# Lab notebook: a nanobody against a DUF1871 domain-containing protein

Target, a DUF1871 domain-containing protein from unclassified Geomicrobium, possibly one domain of it: MTQTIEIAVKKIIDEWDPQLLLLGGAPLDEYDVEIKQIIVQLEKTSDANHLANRIKQIFDESFSDDHDWNACVRVAHIIWQERSSNH

Starting binder, a nanobody (VHH): EVQLQASGGGLVQAGGSLRLSCAASRSLFLLSEMGWYRQAPGKQRELVASITIDDDINYPDSVKGRFAISRDNAENTVYLQMNSLKPEDTAVYYCNTRTLNGVDFWGQGTQVTVSS

Folding the sequences together gives this model.
């Protein structure tokens, strides 16, 4: 079953849960602002490493934190693979 | 969000084989280190096999050469092939995931009993 990229990105980001907010009981839409920003950047990036850089920028700004680069790379590659699988 | 579901346990004679399976949601499967642990009565839960996101595999000496962990990406499932089983392998076996944040999730266990 092919999902829209928006649904796939949400599943991946919510599972990542880098601030542990969903595990801690935050509303299920906690990361939806960041997810929307990632979807915009996905259309503007040329490869998974570009996307990882954008994901890190989005989350570091939203949460005033220094998110782990290797985690951002892993998440970006999975998002990129899901995009390719839907083509 | 599909939780971890371990299956495939049972009763087997020493020297026999069993294959355990553990299904996860696609997102959890792709983002997590996967592993198998076991716990015998009165003992601490111990690692049996792990496979990292980068496919690095680890076994303790007690099972090395007898047990093999593997993945099925189409079914979002990890397996533990257990060969040359011994009575000391008798335990409840648990599937585990460890997220990118270092958080562990545990499945319900499956009983493996090895008779002599």
């Amino acid at each position: 079953m092919t999902q829209t990229i928006e649904i796939a990105v949400k599943k991946i980001i919510d599972e990542w849960d880098p601030q542990l907010l969903l595990l801690g009981g935050a509303p299920l839409d906690e990361y939806d602002v960041e997810i929307k920003q990632i979807i915009v950047q996905l259309e503007k990036t040329s490869d998974a490493n570009h996307l990882a850089n954008r994901i890190k920028q989005i989350f570091d700004e939203s949460f005033s934190d220094d998110h782990d680069w290797n985690a951002c790379v892993r998440v970006a590659h999975i998002i990129w693979q899901e995009r390719s699988s839907n083509h | 969000e599909v939780q971890l579901q371990a299956s495939g346990g049972g009763l087997v004679q020493a020297g026999g084989s069993l294959r355990l399976s553990c299904a996860a949601s696609r997102s959890l499967f792709l983002l997590s280190e996967m592993g198998w642990y076991r716990q015998a009565p009165g003992k601490q839960r111990e690692l049996v096999a792990s496979i990292t996101i980068d496919d690095d595999i680890n076994y303790p000496d007690s099972v090395k050469g007898r047990f093999a962990i593997s993945r099925d990406n189409a079914e979002n499932t990890v397996y533990l092939q257990m060969n040359s089983l011994k009575p000391e392998d008798t335990a409840v076996y648990y599937c585990n995931t460890r997220t990118l944040n270092g958080v562990d999730f545990w499945g319900q266990g499956t009983q493996v009993t090895v008779s002599s």

Residues are numbered sequentially along each chain as shown. The structures here are predicted, and the binding changes come from a computational model judging those predicted interfaces; nothing has been measured, and whether any design really binds is unknown.

The target site is mostly helical. I12, W16, A71 and I78 give it a greasy surface, E15, R74 and E82 add charge, and D17, L20 and L23 lie toward one end. In the starting pose, the binder's CDR1 covers E15, I78 and E82, CDR2 meets R74, and CDR3 reaches W16 and the L20/L23 end.

## CDR1 and CDR2, facing E15 and R74

Candidate 1 carries L31D/I53V. In the parent, L31 in CDR1 packs against target I12, E15, W16 and I78, while I53 in CDR2 rests on R74. L31D/I53V, placed in the parent, is predicted to shift binding unfavorably, so the parent stays. The model finds no reliable placement for either new side chain. A likely reason is that D31 puts a negative charge where a greasy side chain sat, close to the target's own E15, though the pair does not separate the two swaps.

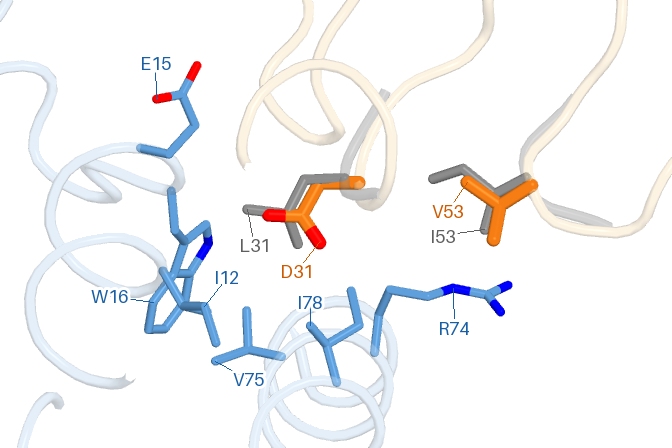
L31D/I53V laid onto the earlier design's pose, with target I12, E15, W16, R74, V75 and I78; old side chains are gray, new ones orange and target residues blue. Dashes in these pictures mark polar contacts in a single prediction; only those that persist from model to model count as bonds in the text.

Candidate 2 carries L30I/I53V. L30 in CDR1 packs on target I78, and I53 again covers R74. Against the parent, L30I/I53V likely ties on binding, and the parent is kept. I30 now packs on K11 and I12, and its backbone hydrogen-bonds to E15, as do those of F29 and L31. In exchange, V53 only grazes R74, R26 loses its salt bridge with E82, and S27 and L28 leave E15. Gains and losses may roughly cancel.

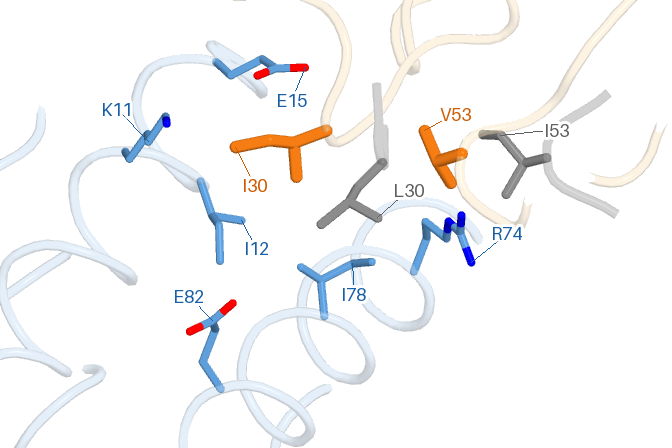
L30I/I53V, with target K11, I12, E15, R74, I78 and E82.

## CDR3 on W16, with CDR1 alongside

Candidate 3 carries S27W/N101Y. S27 in CDR1 packs on target E15. N101 in CDR3 uses its side chain to hydrogen-bond to the backbone of W16 and D17, and also packs on L20. If I had to sum up the predicted effect of S27W/N101Y in a word, it'd be "worse"; the parent stands. Neither new residue gets a dependable position. Both are much bulkier than what they replace, and crowding is a plausible cause, but which swap matters more is open.

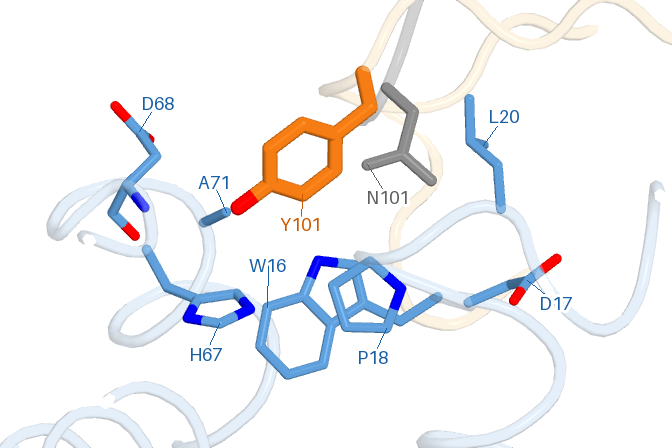
N101Y laid onto the earlier design's pose, with target W16, D17, P18, L20, H67, D68 and A71.

Candidate 4 carries one swap, L100I. L100 in CDR3 packs on target W16, A71 and R74. The L100I variant, set against the parent, is predicted to be a weaker binder, and the parent remains. The pose around I100 is uncertain. Isoleucine is as greasy as leucine but branches differently, so the likely issue is shape rather than polarity.

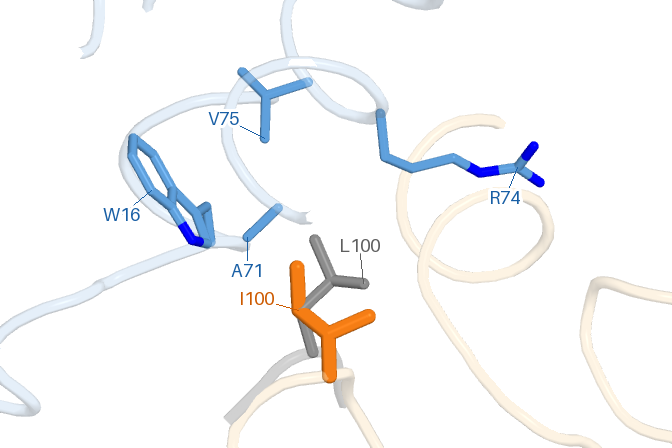
L100I, with target W16, A71, R74 and V75.

Candidate 5 carries L28Y/I53L. L28 in CDR1 packs on target E15, and I53 in CDR2 packs on R74. Here's what L28Y/I53L is predicted to do to this binder: it raises affinity, and the candidate becomes the new parent. The pose shifts. Y28 hydrogen-bonds to Q3, packs on K11, I12, I78 and E82, and makes a backbone hydrogen bond to E15; L53 still covers R74. R26 loses its E82 salt bridge, L30 leaves I78 and L31 leaves E15. Tyrosine's mix of ring and hydroxyl plausibly suits this part-greasy, part-polar patch, though I53L arrived with it and may share the credit.

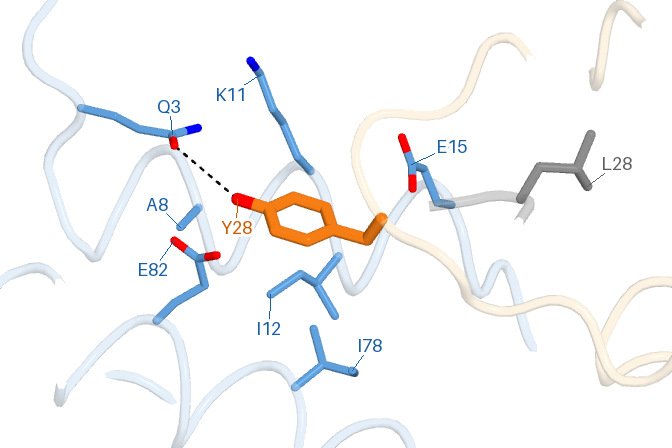
L28Y, with the old binder laid onto the new pose and target Q3, A8, K11, I12, E15, I78 and E82.

Candidate 6 carries R26K/L100W. In the new parent, R26 in CDR1 packs on target E15, and L100 in CDR3 on W16 and A71. The predicted effect of R26K/L100W on binding, judged against the parent, is a large reduction, so the parent carries on. Neither replacement is placed with confidence. R26K keeps the positive charge, so the much larger ring at 100 is the likelier suspect, but nothing here isolates it.

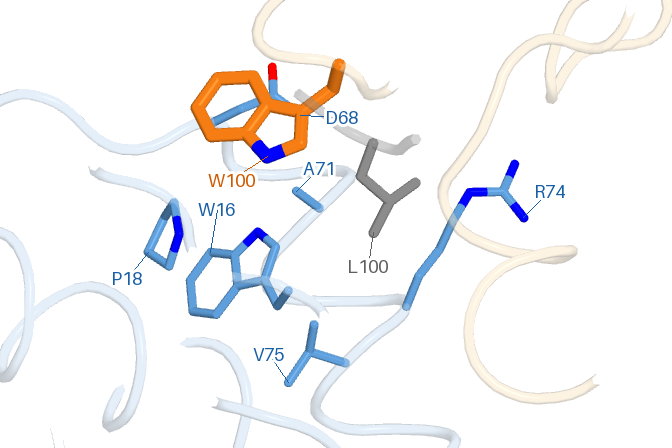
L100W, with target W16, P18, D68, A71, R74 and V75.

Candidate 7 carries Y28F/L100K. Y28 makes the Q3, K11, I12, E15, I78 and E82 contacts described above, and L100 packs on W16 and A71. Y28F/L100K, placed in the parent, is predicted to shift binding strongly in the unfavorable direction; the parent is unchanged. The model cannot settle either side chain. F28 lacks the hydroxyl, and K100 brings a charge into a greasy contact near the target's R74. Either could contribute.

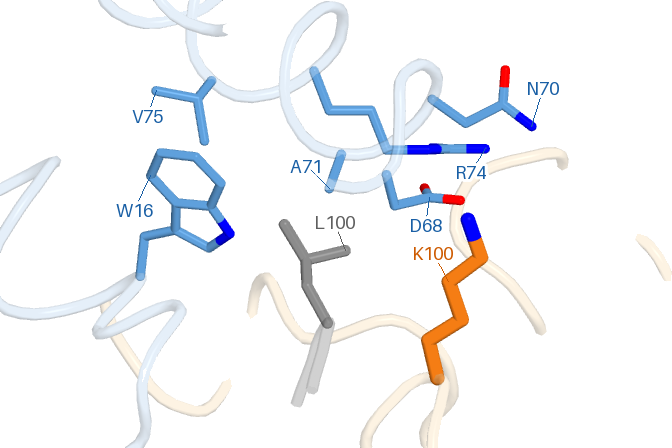
L100K laid onto the earlier design's pose, with target W16, D68, N70, A71, R74 and V75.

## CDR1 along E15, I78 and E82, with CDR2

Candidate 8 carries S27Y. S27 in CDR1 touches the target through a backbone hydrogen bond to E15. Against the parent, S27Y likely wins on binding, and it becomes the new parent. The pose shifts again: Y27 packs on A8, K11, I12, I78 and E82 and hydrogen-bonds to E82. R26 regains its salt bridge with E82, L30 returns to I78, and L31 reaches W16. A larger aromatic side chain with a polar group probably covers this mixed patch better than a small serine.

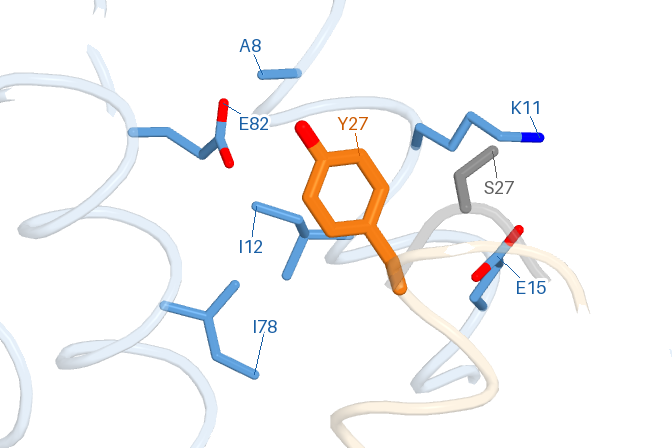
S27Y, with target A8, K11, I12, E15, I78 and E82.

Candidate 9 carries E33D/D56S. Neither E33 in CDR1 nor D56 in CDR2 keeps a steady contact with the target. If I had to sum up the predicted effect of E33D/D56S in a word, it'd be "better", and this pair joins the parent. D33 and S56 make no steady target contact either, so the contacts do not explain the gain, nor say which swap brings it.

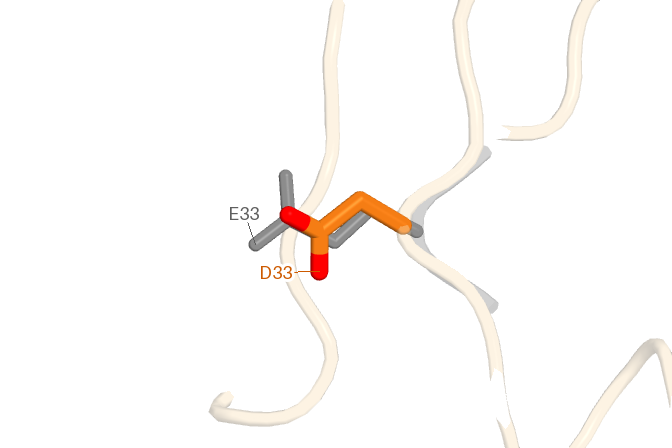
E33D, with no target residue close enough to be drawn.

Candidate 10 carries Y28L/L31W. Y28 now packs on target E15 and hydrogen-bonds to it through its backbone; L31 packs on E15, W16 and I78. The Y28L/L31W variant, set against the parent, is predicted to be a far weaker binder, and the parent stays. W31 actually touches more, adding I12 and V75, while L28 has only a slight contact with E15. The thinner hold at 28 may matter, but extra contact at 31 does not rescue the pair.

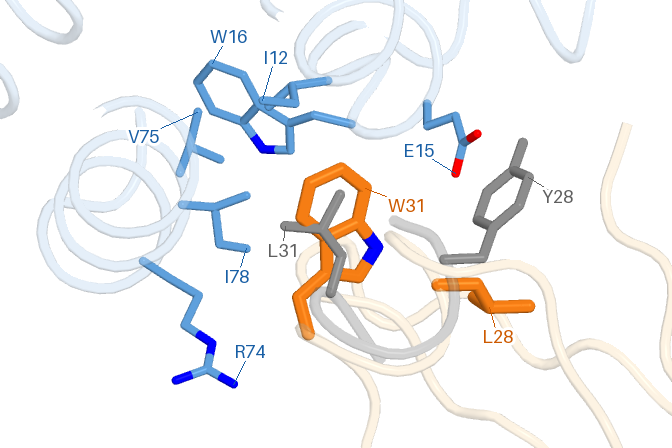
L31W/Y28L, with target I12, E15, W16, R74, V75 and I78.

Candidate 11 carries L53E. L53 in CDR2 makes only a marginal contact with target R74 in this parent. Here's what L53E is predicted to do to this binder: it lowers affinity, by a wide margin, and the parent holds. Yet E53 packs on R74 and forms a salt bridge with it, which looks sensible on charge. S25 loses a hydrogen bond to E15, but the contacts do not clearly account for so large a drop.

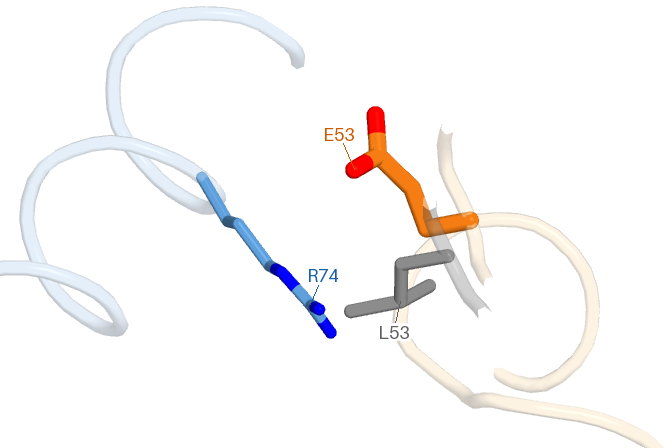
L53E, with target R74.

Candidate 12 carries Y28R. Y28 in CDR1 packs on target E15 and hydrogen-bonds to it through its backbone. The predicted effect of Y28R on binding, judged against the parent, is an improvement, and this becomes the new parent. R28 packs on E15 and forms a salt bridge with it, and opposite charges are the likely reason. The gain comes despite losses elsewhere: S25 drops its hydrogen bond to E15, L31 leaves W16 and V103 leaves L20.

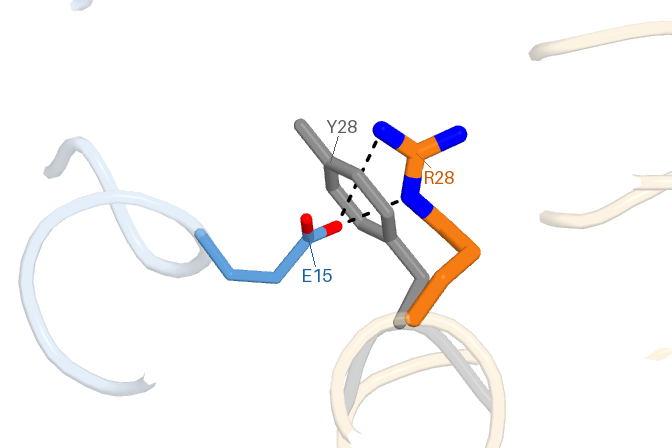
Y28R, with target E15.

## Residues 27 and 28, with CDR2 and CDR3

Candidate 13 carries Y27H. Y27 in CDR1 packs on target K11, I12, E15, I78 and E82, and hydrogen-bonds to E82. Y27H, placed in the parent, is predicted to shift binding strongly in the unfavorable direction; the parent stays. H27 keeps K11, I12 and E15 but loses I78 and E82. The smaller, more polar ring seems a poorer cover for this patch.

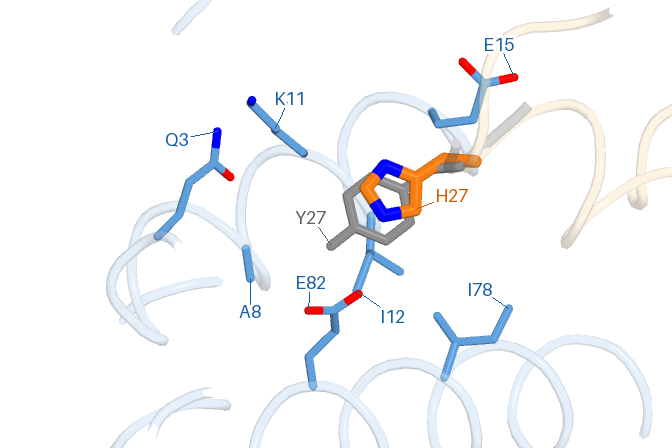
Y27H, with target Q3, A8, K11, I12, E15, I78 and E82.

Candidate 14 carries Y27R/R28M. Y27 holds the contacts just listed, and R28 has its E15 salt bridge. Against the parent, Y27R/R28M likely loses on binding, and heavily; the parent stays. Neither side chain lands in a trustworthy position. The pair gives up both the aromatic ring at 27 and the charge at 28, a plausible double cost.

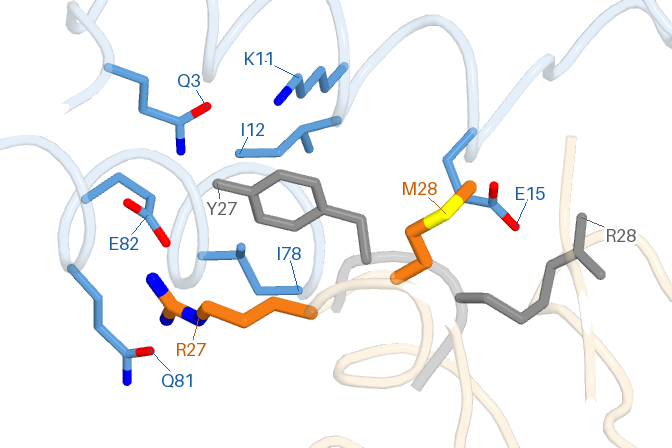
Y27R/R28M laid onto the earlier design's pose, with target Q3, K11, I12, E15, I78, Q81 and E82.

Candidate 15 carries Y27R/L31R. Y27 spans the K11-to-E82 patch, and L31 packs on target E15 and I78. If I had to sum up the predicted effect of Y27R/L31R in a word, it'd be "worse", by a large step, and the parent is retained. The modelled positions of both arginines are unreliable. Two added charges probably fit poorly where an aromatic and a greasy side chain sat.

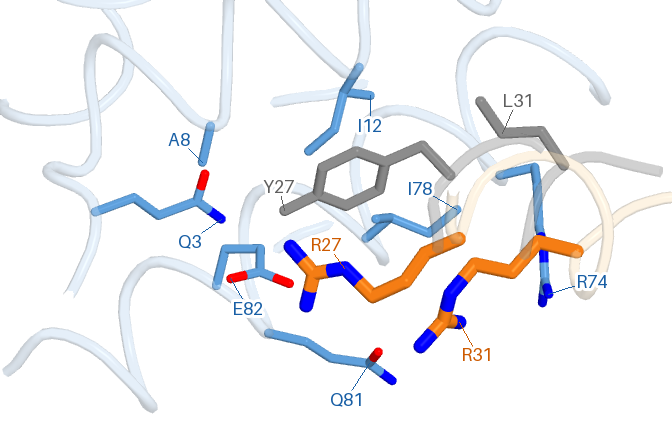
Y27R/L31R laid onto the earlier design's pose, with target Q3, A8, I12, R74, I78, Q81 and E82.

Candidate 16 carries Y27S/R28I, replacing the same broad Y27 contact and the R28 salt bridge to E15. The Y27S/R28I variant, set against the parent, is predicted to be a far weaker binder; the parent stays. S27 reaches only E15, and I28 scarcely meets it. Lost size at 27 and lost charge at 28 both fit the result.

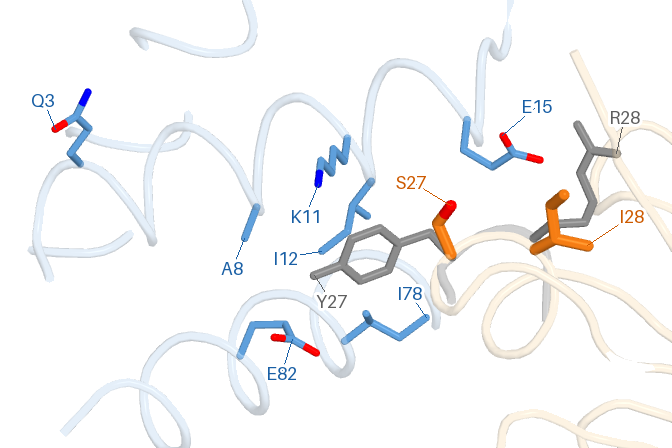
Y27S/R28I, with target Q3, A8, K11, I12, E15, I78 and E82.

Candidate 17 carries R28I/N101P. R28 pairs with target E15, and N101 hydrogen-bonds to the backbone of W16 and D17 while packing on L20. Here's what R28I/N101P is predicted to do to this binder: it lowers affinity sharply, leaving the parent in place. I28 still packs on E15 and gains a backbone hydrogen bond to it; P101 packs on W16 and L20, and V103 regains L20. What disappears is the salt bridge and N101's side-chain hydrogen bonds, the likely cost.

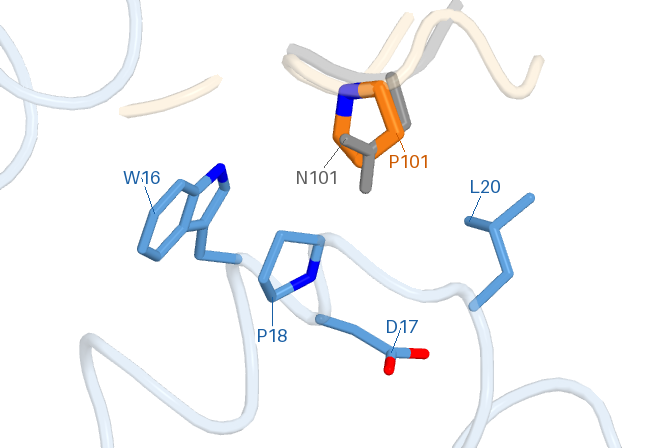
N101P, with target W16, D17, P18 and L20.

Candidate 18 carries L53Y. L53 in CDR2 packs on target R74. The predicted effect of L53Y on binding, judged against the parent, is a large reduction, and the parent stays. Y53 still packs on R74, and L31 even gains V75, so the contacts leave this drop unexplained.

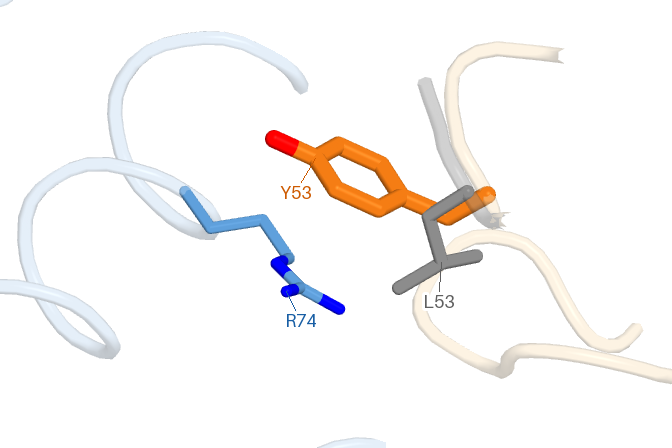
L53Y, with the old binder laid onto the new pose and target R74.

Candidate 19 carries Y27L/R28Y. Y27 covers K11, I12, E15, I78 and E82, and R28 pairs with E15. Y27L/R28Y, placed in the parent, is predicted to shift binding strongly in the unfavorable direction, so the parent remains. L27 just skims E15, and Y28 packs there without a salt bridge. D54 gains a salt bridge with R74, while L30 loses its backbone hydrogen bond to R74. Losing the ring at 27 and the charge at 28 plausibly outweighs the gain.

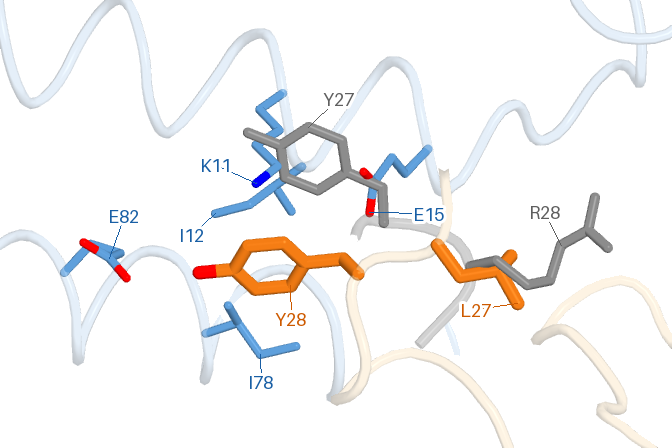
Y27L/R28Y, with the old binder laid onto the new pose and target K11, I12, E15, I78 and E82.

## The final design and what this target wants

The best design is candidate 12, which carries S27Y, L28R, E33D, I53L and D56S relative to the start. It is predicted to bind far better than the starting nanobody, through a confidently modelled interface.

Final binder: EVQLQASGGGLVQAGGSLRLSCAASRYRFLLSDMGWYRQAPGKQRELVASITLDDSINYPDSVKGRFAISRDNAENTVYLQMNSLKPEDTAVYYCNTRTLNGVDFWGQGTQVTVSS

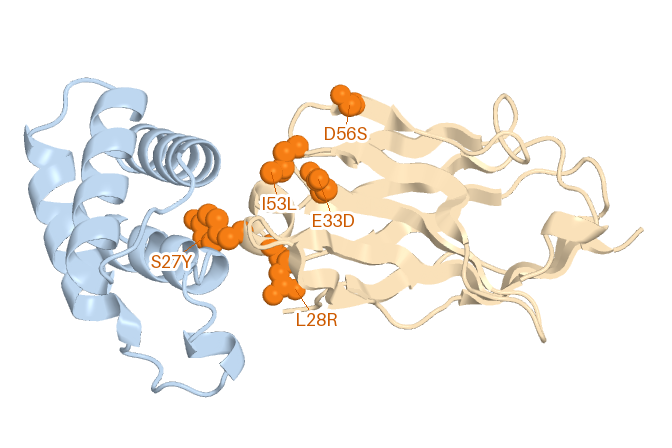
The whole final complex, target pale blue and binder pale orange, with the side chains that differ from the start as orange spheres.

The predictions favor a CDR1 that covers the target's K11, I12, E15, I78 and E82. Position 27 wants tyrosine, a broad aromatic side chain that can also hydrogen-bond to E82; histidine alone falls well short, and arginine, serine and leucine fail in pairs. Position 28 favors arginine, whose positive charge answers E15. Tyrosine is the next best seen there, while greasy replacements appear only in losing pairs.

At 31, leucine is the safe choice: aspartate, arginine and tryptophan all appear in losing pairs, so the evidence is suggestive. In CDR3, position 100 wants leucine against W16 and A71. Even isoleucine loses, and tryptophan and lysine do no better in company. N101 looks worth keeping for its hydrogen bonds to the backbone of W16 and D17, though its replacements were never tried alone.

At 53, leucine is favored over glutamate or tyrosine, even though both still touch R74. That is a caution: an added salt bridge or a retained contact does not guarantee a better predicted binder. E33D/D56S makes the same point in reverse, helping without any steady contact with the target.